The target was a DUF1844 domain-containing protein from Myxococcia, possibly a single domain of it: MADEKKPAPIDFYTFCVSLGSSAFVHMGDAPHPETGEAHANLVLAQQTIDILGMLQDKTKGNLTEEEARFLDNLLDDLRLRYVTKASGKG

The starting binder was a nanobody, numbered sequentially along its chain: QVQLVESGGGLVRTGGSLRLSCAASGSDLALSLFKWYRQAPGLQREWIATIAFLGLTGYASSVEGRFTGSRENEETVYLYLNNLEPEDTAVYYCEVIDPFTLESYWGQGTQVTVSS

Here is the predicted structure of the unmutated complex.
Amino acid sequence: MADEKKPAPIDFYTFCVSLGSSAFVHMGDAPHPETGEAHANLVLAQQTIDILGMLQDKTKGNLTEEEARFLDNLLDDLRLRYVTKASGKG
Amino acid sequence: QVQLVESGGGLVRTGGSLRLSCAASGSDLALSLFKWYRQAPGLQREWIATIAFLGLTGYASSVEGRFTGSRENEETVYLYLNNLEPEDTAVYYCEVIDPFTLESYWGQGTQVTVSS
Repeated sequence: MADEKKPAPIDFYTFCVSLGSSAFVHMGDAPHPETGEAHANLVLAQQTIDILGMLQDKTKGNLTEEEARFLDNLLDDLRLRYVTKASGKG
Repeated sequence: QVQLVESGGGLVRTGGSLRLSCAASGSDLALSLFKWYRQAPGLQREWIATIAFLGLTGYASSVEGRFTGSRENEETVYLYLNNLEPEDTAVYYCEVIDPFTLESYWGQGTQVTVSS
């Protein structure tokens, strides 16, 4: 009987969401998982969003239409949110 | 400690529709990622849908256009199964994933049986 628990295999959607969640935390829009407090760090938010942008560039031509649309929508949402924060309203 | 309960399975005829629910309870679920899988007898478990925060969704090609996922709130997601065929017969499972730790939690599954 094989009884060792394994985490779910990571896939493209989970990877993107993990990075997107980190960007949310760095924008101060969700609690930090370690401290439970919301704290903005816009330098880290921008860096995380740029990582997702690099992922989009490096995977061009290799994503399904659904995957590409998912990542595109995620980036659009994060970039808009970042601009709002960086403009001093956040 | 997160607990998941799937429901809404049953017996339907070919061409029929069902709505599956996945209700999660426990820790903070705001950024949690929900996934739907199915496992037909004798086959490996197959990912079929992802439902993320902000209403973002993705689907396996095998169900695209026929199945639709939605997020009711932070704790509940649905999977609408339309135009069902006998090959859709399976136990359907919901998984919730903490996007920071990658810890995942599974429900017990709900049986969908499609008769010809």

All structures and binding outcomes here were predicted by computation, and none came from an experiment.

The first candidate carried T57Y/P99A, and the predicted consequence for binding was a loss. In the binder's CDR3, Ala99 kept the backbone hydrogen bond to target Ser18 but rested against Val17, whereas proline had rested against Ser21. In CDR2, position 57 only grazed the target with either side chain. Binder Leu33, Phe53 and Leu54 also lost some packing, though neither mutation could be blamed alone. The starting design remained the parent sequence, the best so far, on which the next candidate was built.

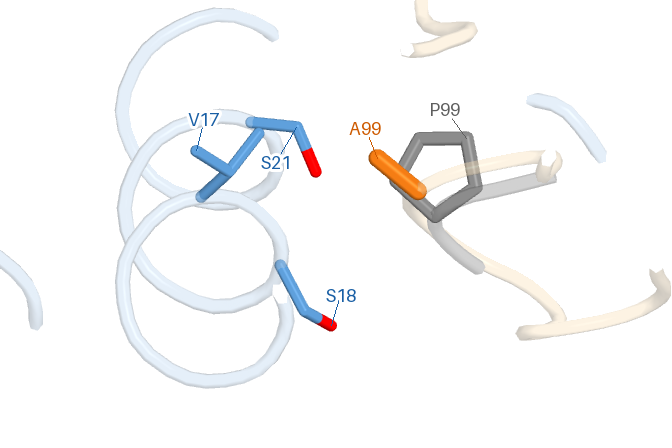
P99A beside target Val17, Ser18 and Ser21, with the old side chain gray, the new one orange and target residues blue. Here and below, any dashes link polar atoms that lie close in one sampled model; some don't hold up in repeat predictions, and the text doesn't count them.

The G58A/E103V candidate was expected to bind more strongly, and it became the parent sequence. In CDR2, alanine's methyl group turned a glancing approach into packing against target Tyr13 and Glu66, and neighbouring binder Tyr59 gained a backbone hydrogen bond to that glutamate. In CDR3, Val103 reached target Lys5, where Glu103 had held no lasting contact. Either site could have supplied the gain.

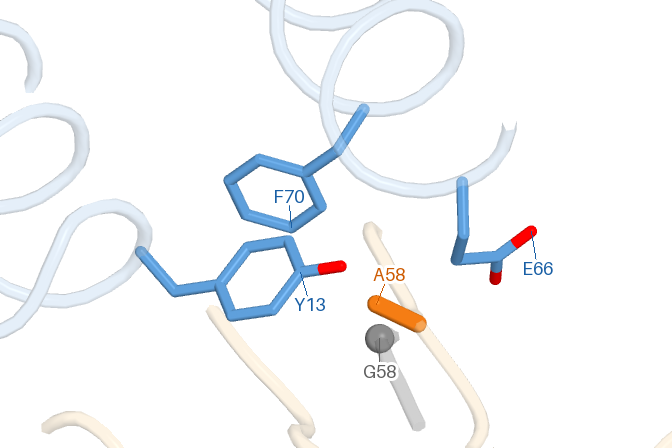
G58A with target Tyr13, Glu66 and Phe70.

Y105N was then made in CDR3, with essentially no change in predicted binding, and was not kept. Tyrosine had leaned on target Lys5, while the shorter asparagine found no stable partner. That ring contact apparently contributed little.

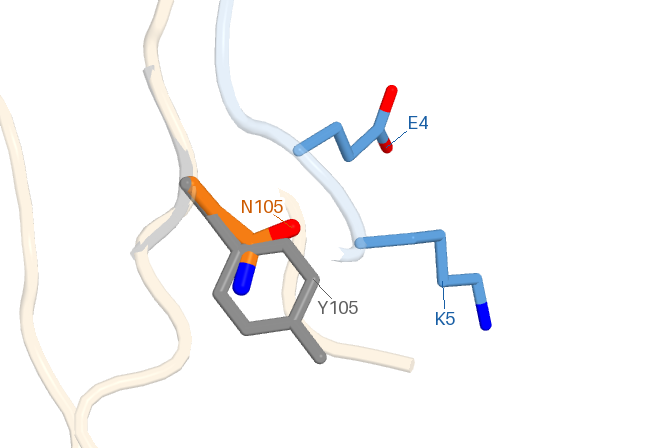
Y105N near target Glu4 and Lys5.

No appreciable effect on affinity was expected from L54G/V103E, so the parent sequence stood. Glycine gave up the CDR2 leucine's packing against target Phe24 and Asp77, and Glu103 let go of target Lys5. Both losses seemed tolerable, hinting that Ala58 had mattered more than Val103 in the earlier gain, although no candidate isolated it.

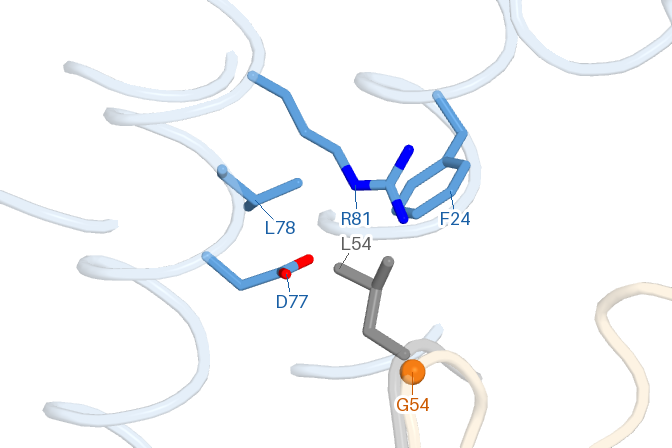
L54G with target Phe24, Asp77, Leu78 and Arg81.

For modelled binding, L33Y was severely detrimental, and it was discarded. This CDR1 leucine lay against Thr14 and Val17 on a target helix. Tyrosine kept both contacts and added a hydrogen bond to Thr14, so the contacts did not explain the drop. Perhaps the large, rigid ring fitted poorly in a space suited to leucine.

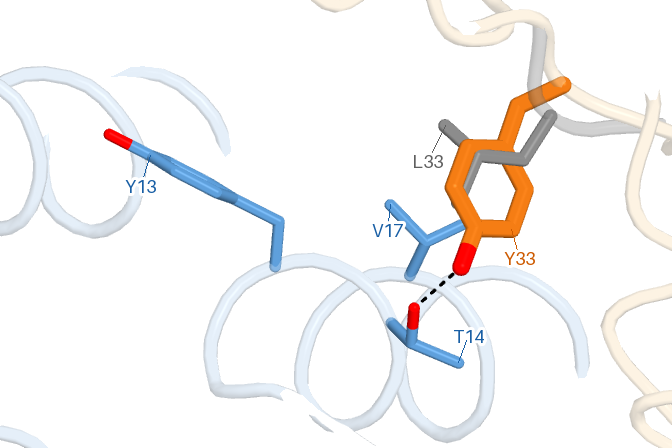
L33Y beside target Tyr13, Thr14 and Val17.

Y105F made no real difference to predicted complex formation and was left out. Without its hydroxyl, the CDR3 ring moved from target Lys5 to Asp3, apparently an even trade along the target's N-terminal loop.

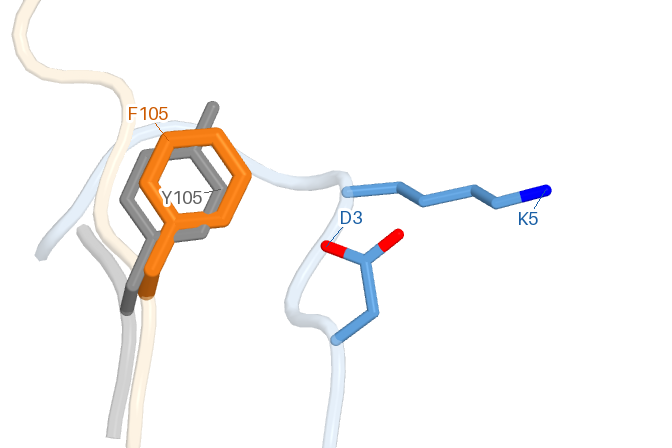
Y105F with target Asp3 and Lys5.

With F53Y, binding was expected to be stronger than the parent sequence's, and the mutation was carried forward. The CDR2 phenylalanine had nestled among target Val17, Gly20, Ser21, Phe24 and Leu74. Tyrosine still packed against Val17, Gly20 and Phe24, and added hydrogen bonds to the backbone of Val17 and Ser21. A glycine leaves a helix's backbone accessible, so this patch probably suited a ring that could lie close and anchor its hydroxyl there.

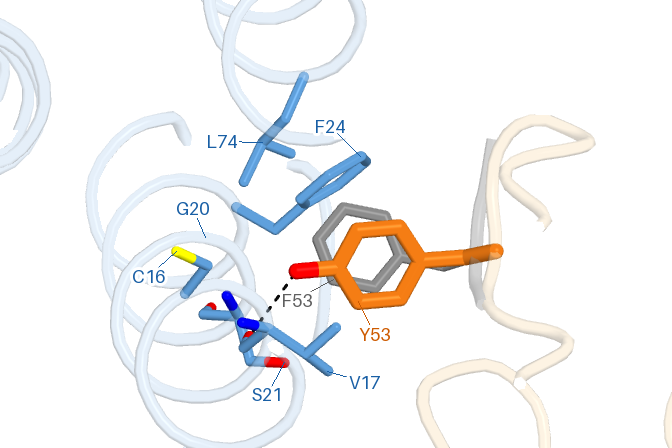
F53Y among target Val17, Gly20, Ser21, Phe24 and Leu74.

Next came L54F, which left computed binding about the same and was not adopted. The ring retained leucine's contacts with target Phe24 and Asp77 and spread to Leu74, Leu78 and Arg81. Since glycine had also been tolerated, this CDR2 position seemed to contribute little however much surface it covered.

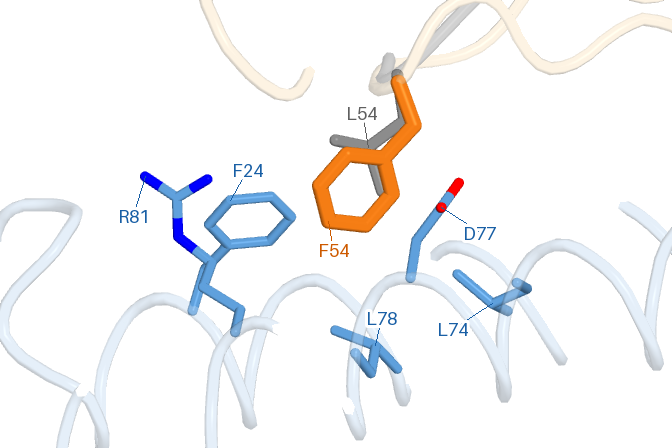
L54F with target Phe24, Leu74, Asp77, Leu78 and Arg81.

The predicted effect of T101D/V103F/Y105F on affinity was beneficial, and all three mutations entered the parent sequence. In the preceding model, with Tyr53 in place, none of these CDR3 positions had held a steady contact. Now Asp101 formed a salt bridge with target Lys5, Phe103 lay along target Lys5, Lys6 and Pro7, and Phe105 covered target Asp3, Glu4 and Lys5. Aromatic rings can pack against proline and the carbon stems of charged side chains, which may explain their fit to so polar a loop.

Binder Ser104 also gained a backbone-to-backbone hydrogen bond with target Lys6, binder Leu102 met target Ile10, and binder Ile97 shifted from target Thr14 to Ala8. The credit belonged to the set, particularly as Y105F alone had been neutral.

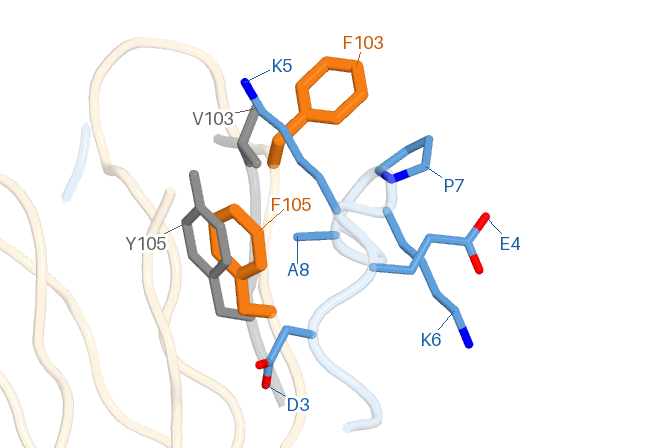
V103F/Y105F alongside the target stretch from Asp3 to Ala8.

As far as predicted binding went, D28N/A30E/L54F was neutral, and it was set aside. In CDR1, Asn28 merely brushed target Pro31, and position 30 stayed out of contact. Phe54 again extended to target Leu74, Leu78 and Arg81 without evident benefit.

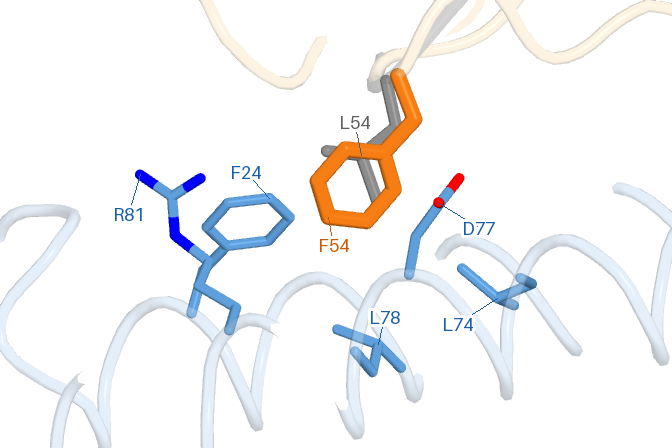
L54F facing target Phe24, Leu74, Asp77, Leu78 and Arg81.

Y53F/D101T/F103E brought a loss in predicted binding and was rejected. Phe53 lacked the hydrogen bonds to the target helix, and Thr101 gave up the salt bridge to target Lys5. Glu103 formed its own bridge to that lysine but no longer covered target Lys6 and Pro7, while binder Phe105 slipped off target Asp3 and Glu4. The new charge pairs, including binder Glu64 with target Arg69, apparently could not compensate.

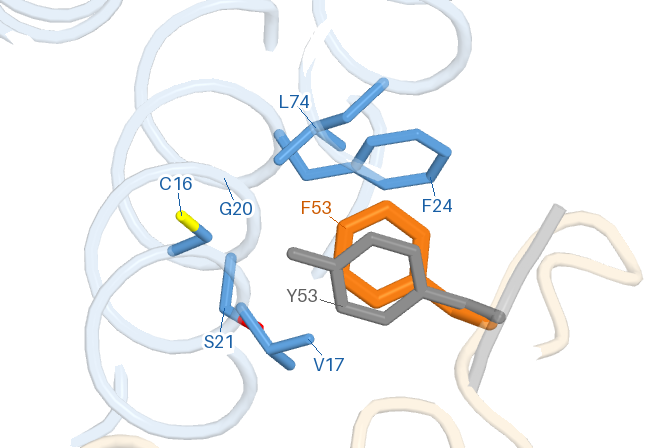
Y53F beside target Val17, Gly20, Ser21, Phe24 and Leu74.

The Y53L/L56V/F105L candidate was expected to bind more weakly than the parent sequence, which stayed in place. Leu53 touched target Val17, Phe24 and Leu74, but lost tyrosine's hydrogen bonds and its contact with Gly20. Also in CDR2, the shorter Val56 held target Phe70 and Asn73 but fell short of Leu74. Leu105 kept the ring's partners, so the CDR2 mutations were the likelier cause.

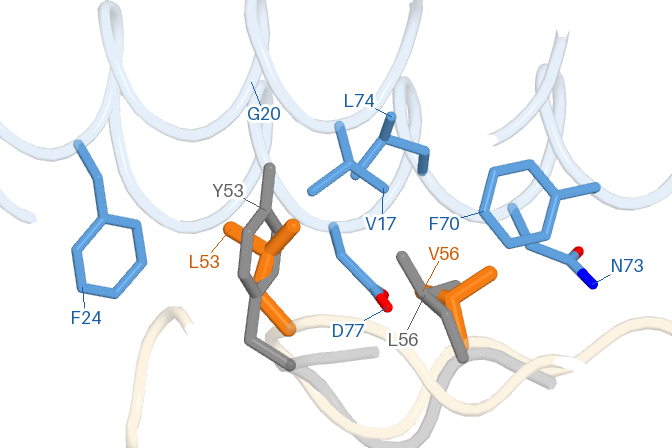
Y53L/L56V with target Val17, Gly20, Phe24, Phe70, Asn73 and Leu74.

A30E was introduced alone, and the computed outcome was no change in binding. Neither side chain at this CDR1 position engaged the target, so the added charge presumably had nothing to pair with. Alanine stayed.

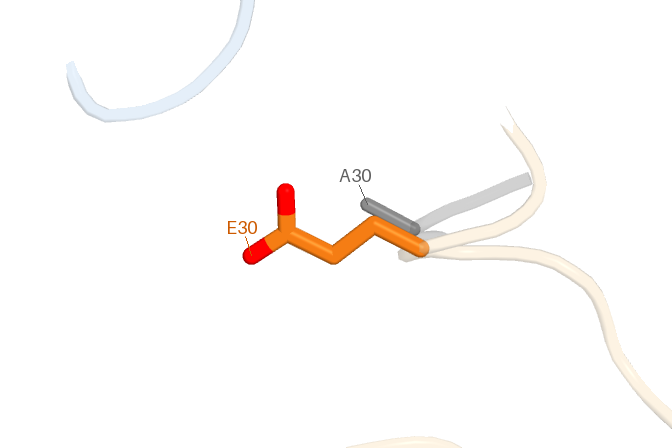
A30E, with no target residue close enough to be drawn.

Little effect on affinity was predicted for S32A/L54F, and neither mutation was retained. CDR1 position 32 had no stable partner before or after. Phe54 added target Leu74 and Leu78 to its contacts, while binder Phe105 lost target Asp3, with no apparent net consequence.

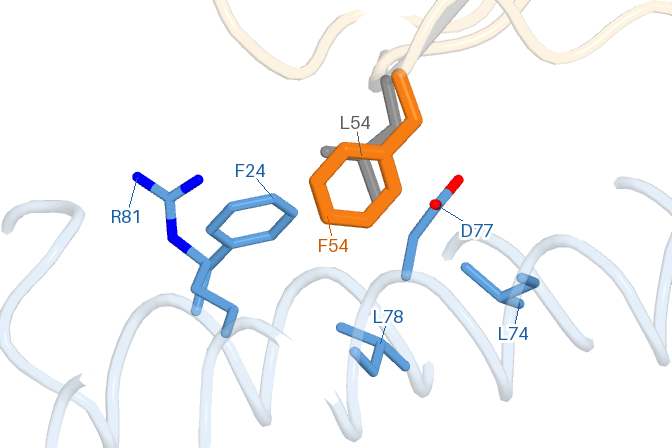
L54F near target Phe24, Leu74, Asp77 and Leu78.

For binding in the model, L56I/Y59I/L102S was strongly detrimental, and it was dropped. In CDR2, Ile56 lost leucine's contact with target Asn73, and Ile59 lost the backbone hydrogen bond to target Glu66. In CDR3, Leu102 had packed against target Ile10 and paired its backbone with Ala8, whereas serine only touched Pro7.

The salt bridge from binder Asp101 to target Lys5 vanished too, as did binder Ser104's hold on target Lys6 and Ala8. Leu102 may therefore have kept the two loops aligned, though its share of the decline could not be separated out.

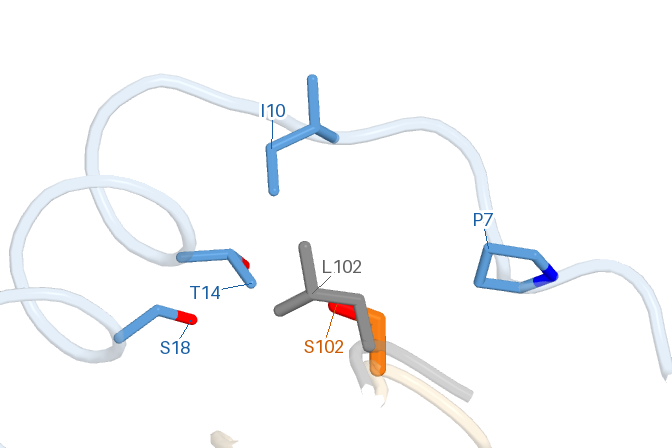
L102S with target Pro7, Ile10, Thr14 and Ser18.

F100A/L102H/F105Y produced a large predicted loss in binding and was not carried forward. The CDR3 ring of Phe100 had spanned target Ser21, Val25 and Pro33, while alanine scarcely reached Pro33. His102 preserved leucine's contacts, and Tyr105 held target Lys5 but not Asp3 or Glu4. Uncovering the largely nonpolar patch beneath Phe100 was a plausible cause, although placing a polar histidine against target Ile10 might also have hurt.

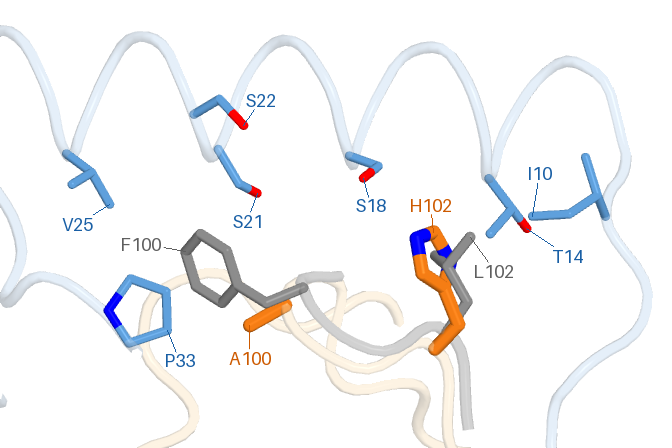
F100A/L102H among target Ile10, Ser21, Val25 and Pro33.

For L31R/Y53V/D101Q, binding was expected to be far weaker, and the parent sequence was kept. In CDR1, Arg31 retained target Phe24 and hydrogen-bonded to the backbone of Asp29, but surrendered leucine's packing against target Ser21 and Ala30. The small Val53 lost every steady contact tyrosine had made, and uncharged Gln101 lost the salt bridge to target Lys5. With all three CDRs altered, no single mutation could be held responsible.

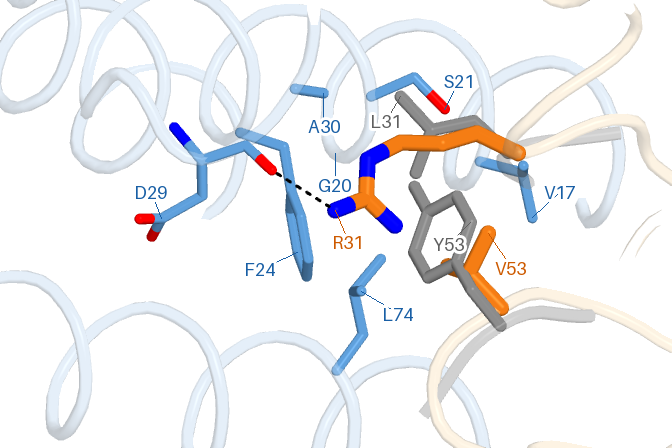
L31R/Y53V with target Val17, Gly20, Ser21, Phe24, Asp29 and Ala30.

The binder then received D28N/L54F, which left predicted binding much as it was, and the pair was not adopted. Removing the CDR1 charge yielded only a faint touch on target Pro31, and Phe54's extra reach to target Leu74 and Leu78 again seemed to add nothing.

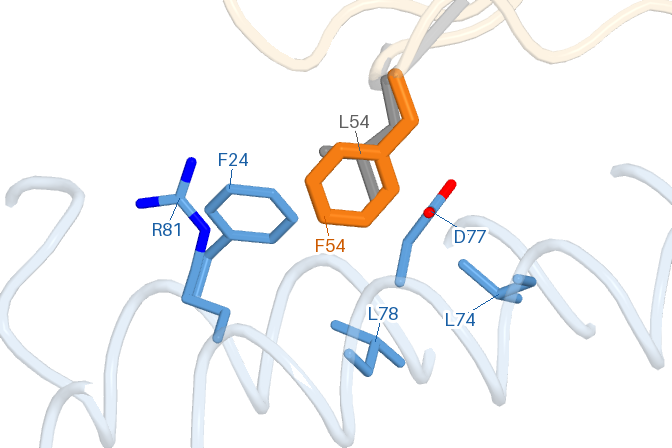
L54F alongside target Phe24, Leu74, Asp77 and Leu78.

The expected effect of F34W/L54F on affinity was negligible, leaving the parent sequence unchanged. Neither aromatic residue at CDR1 position 34 made lasting contact with the target, and Phe54 once more added target Leu74, Leu78 and Arg81 to leucine's footprint.

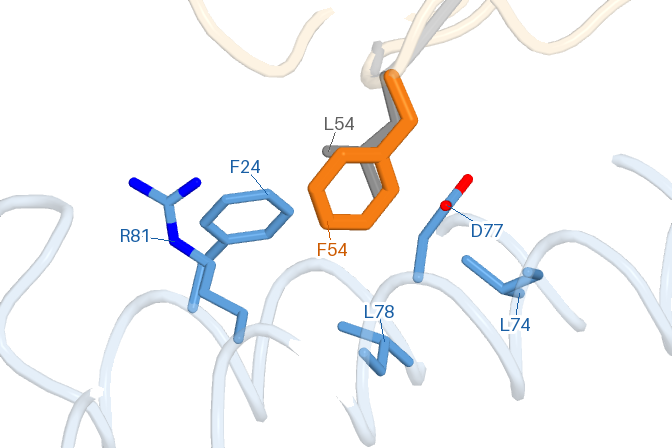
L54F beside target Phe24, Leu74, Asp77, Leu78 and Arg81.

The best design overall carried F53Y/G58A/T101D/E103F/Y105F relative to the start, was predicted to bind far better, and had a confidently modelled interface: QVQLVESGGGLVRTGGSLRLSCAASGSDLALSLFKWYRQAPGLQREWIATIAYLGLTAYASSVEGRFTGSRENEETVYLYLNNLEPEDTAVYYCEVIDPFDLFSFWGQGTQVTVSS

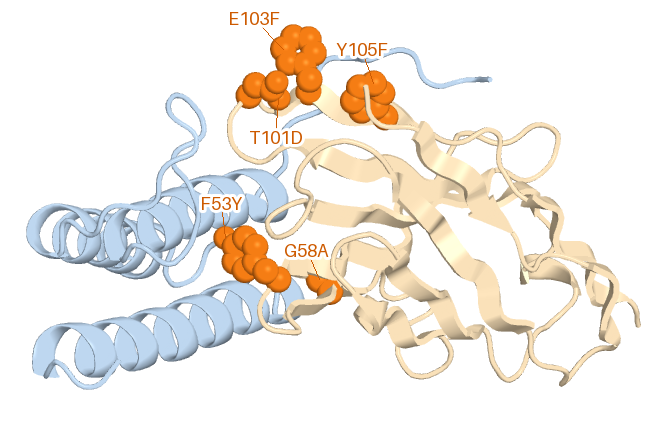
The whole final complex, with the target pale blue, the binder pale orange and side chains that differ from the start shown as orange spheres.

Against the target's helices, the predictions favored tyrosine at binder position 53, packing over target Gly20 and hydrogen-bonding to the nearby backbone. This was the only gain traced to a single mutation. The favored binder also placed a small Ala58 against target Tyr13 and Glu66, leucines at its own positions 31, 33 and 56, and an aromatic Phe100 over target Val25 and Pro33. Binder Lys35 paired with target Asp11 and binder Trp47 lay against target Tyr13, though neither was varied.

Along the target's N-terminal loop, the predictions favored a combination in CDR3: acidic Asp101 for target Lys5, hydrophobic Leu102 for target Ile10, and phenylalanines at 103 and 105, supported by backbone pairing from binder residues 102 and 104.

The models were largely indifferent to the mutations tried at binder positions 28, 30, 32, 34 and 54, even when contacts were added. They argued most directly against tyrosine at binder position 33. On the less certain evidence of combined mutations, they also disfavored aliphatic replacements for Tyr53, shrinking Phe100, removing Asp101's charge and making Leu102 polar.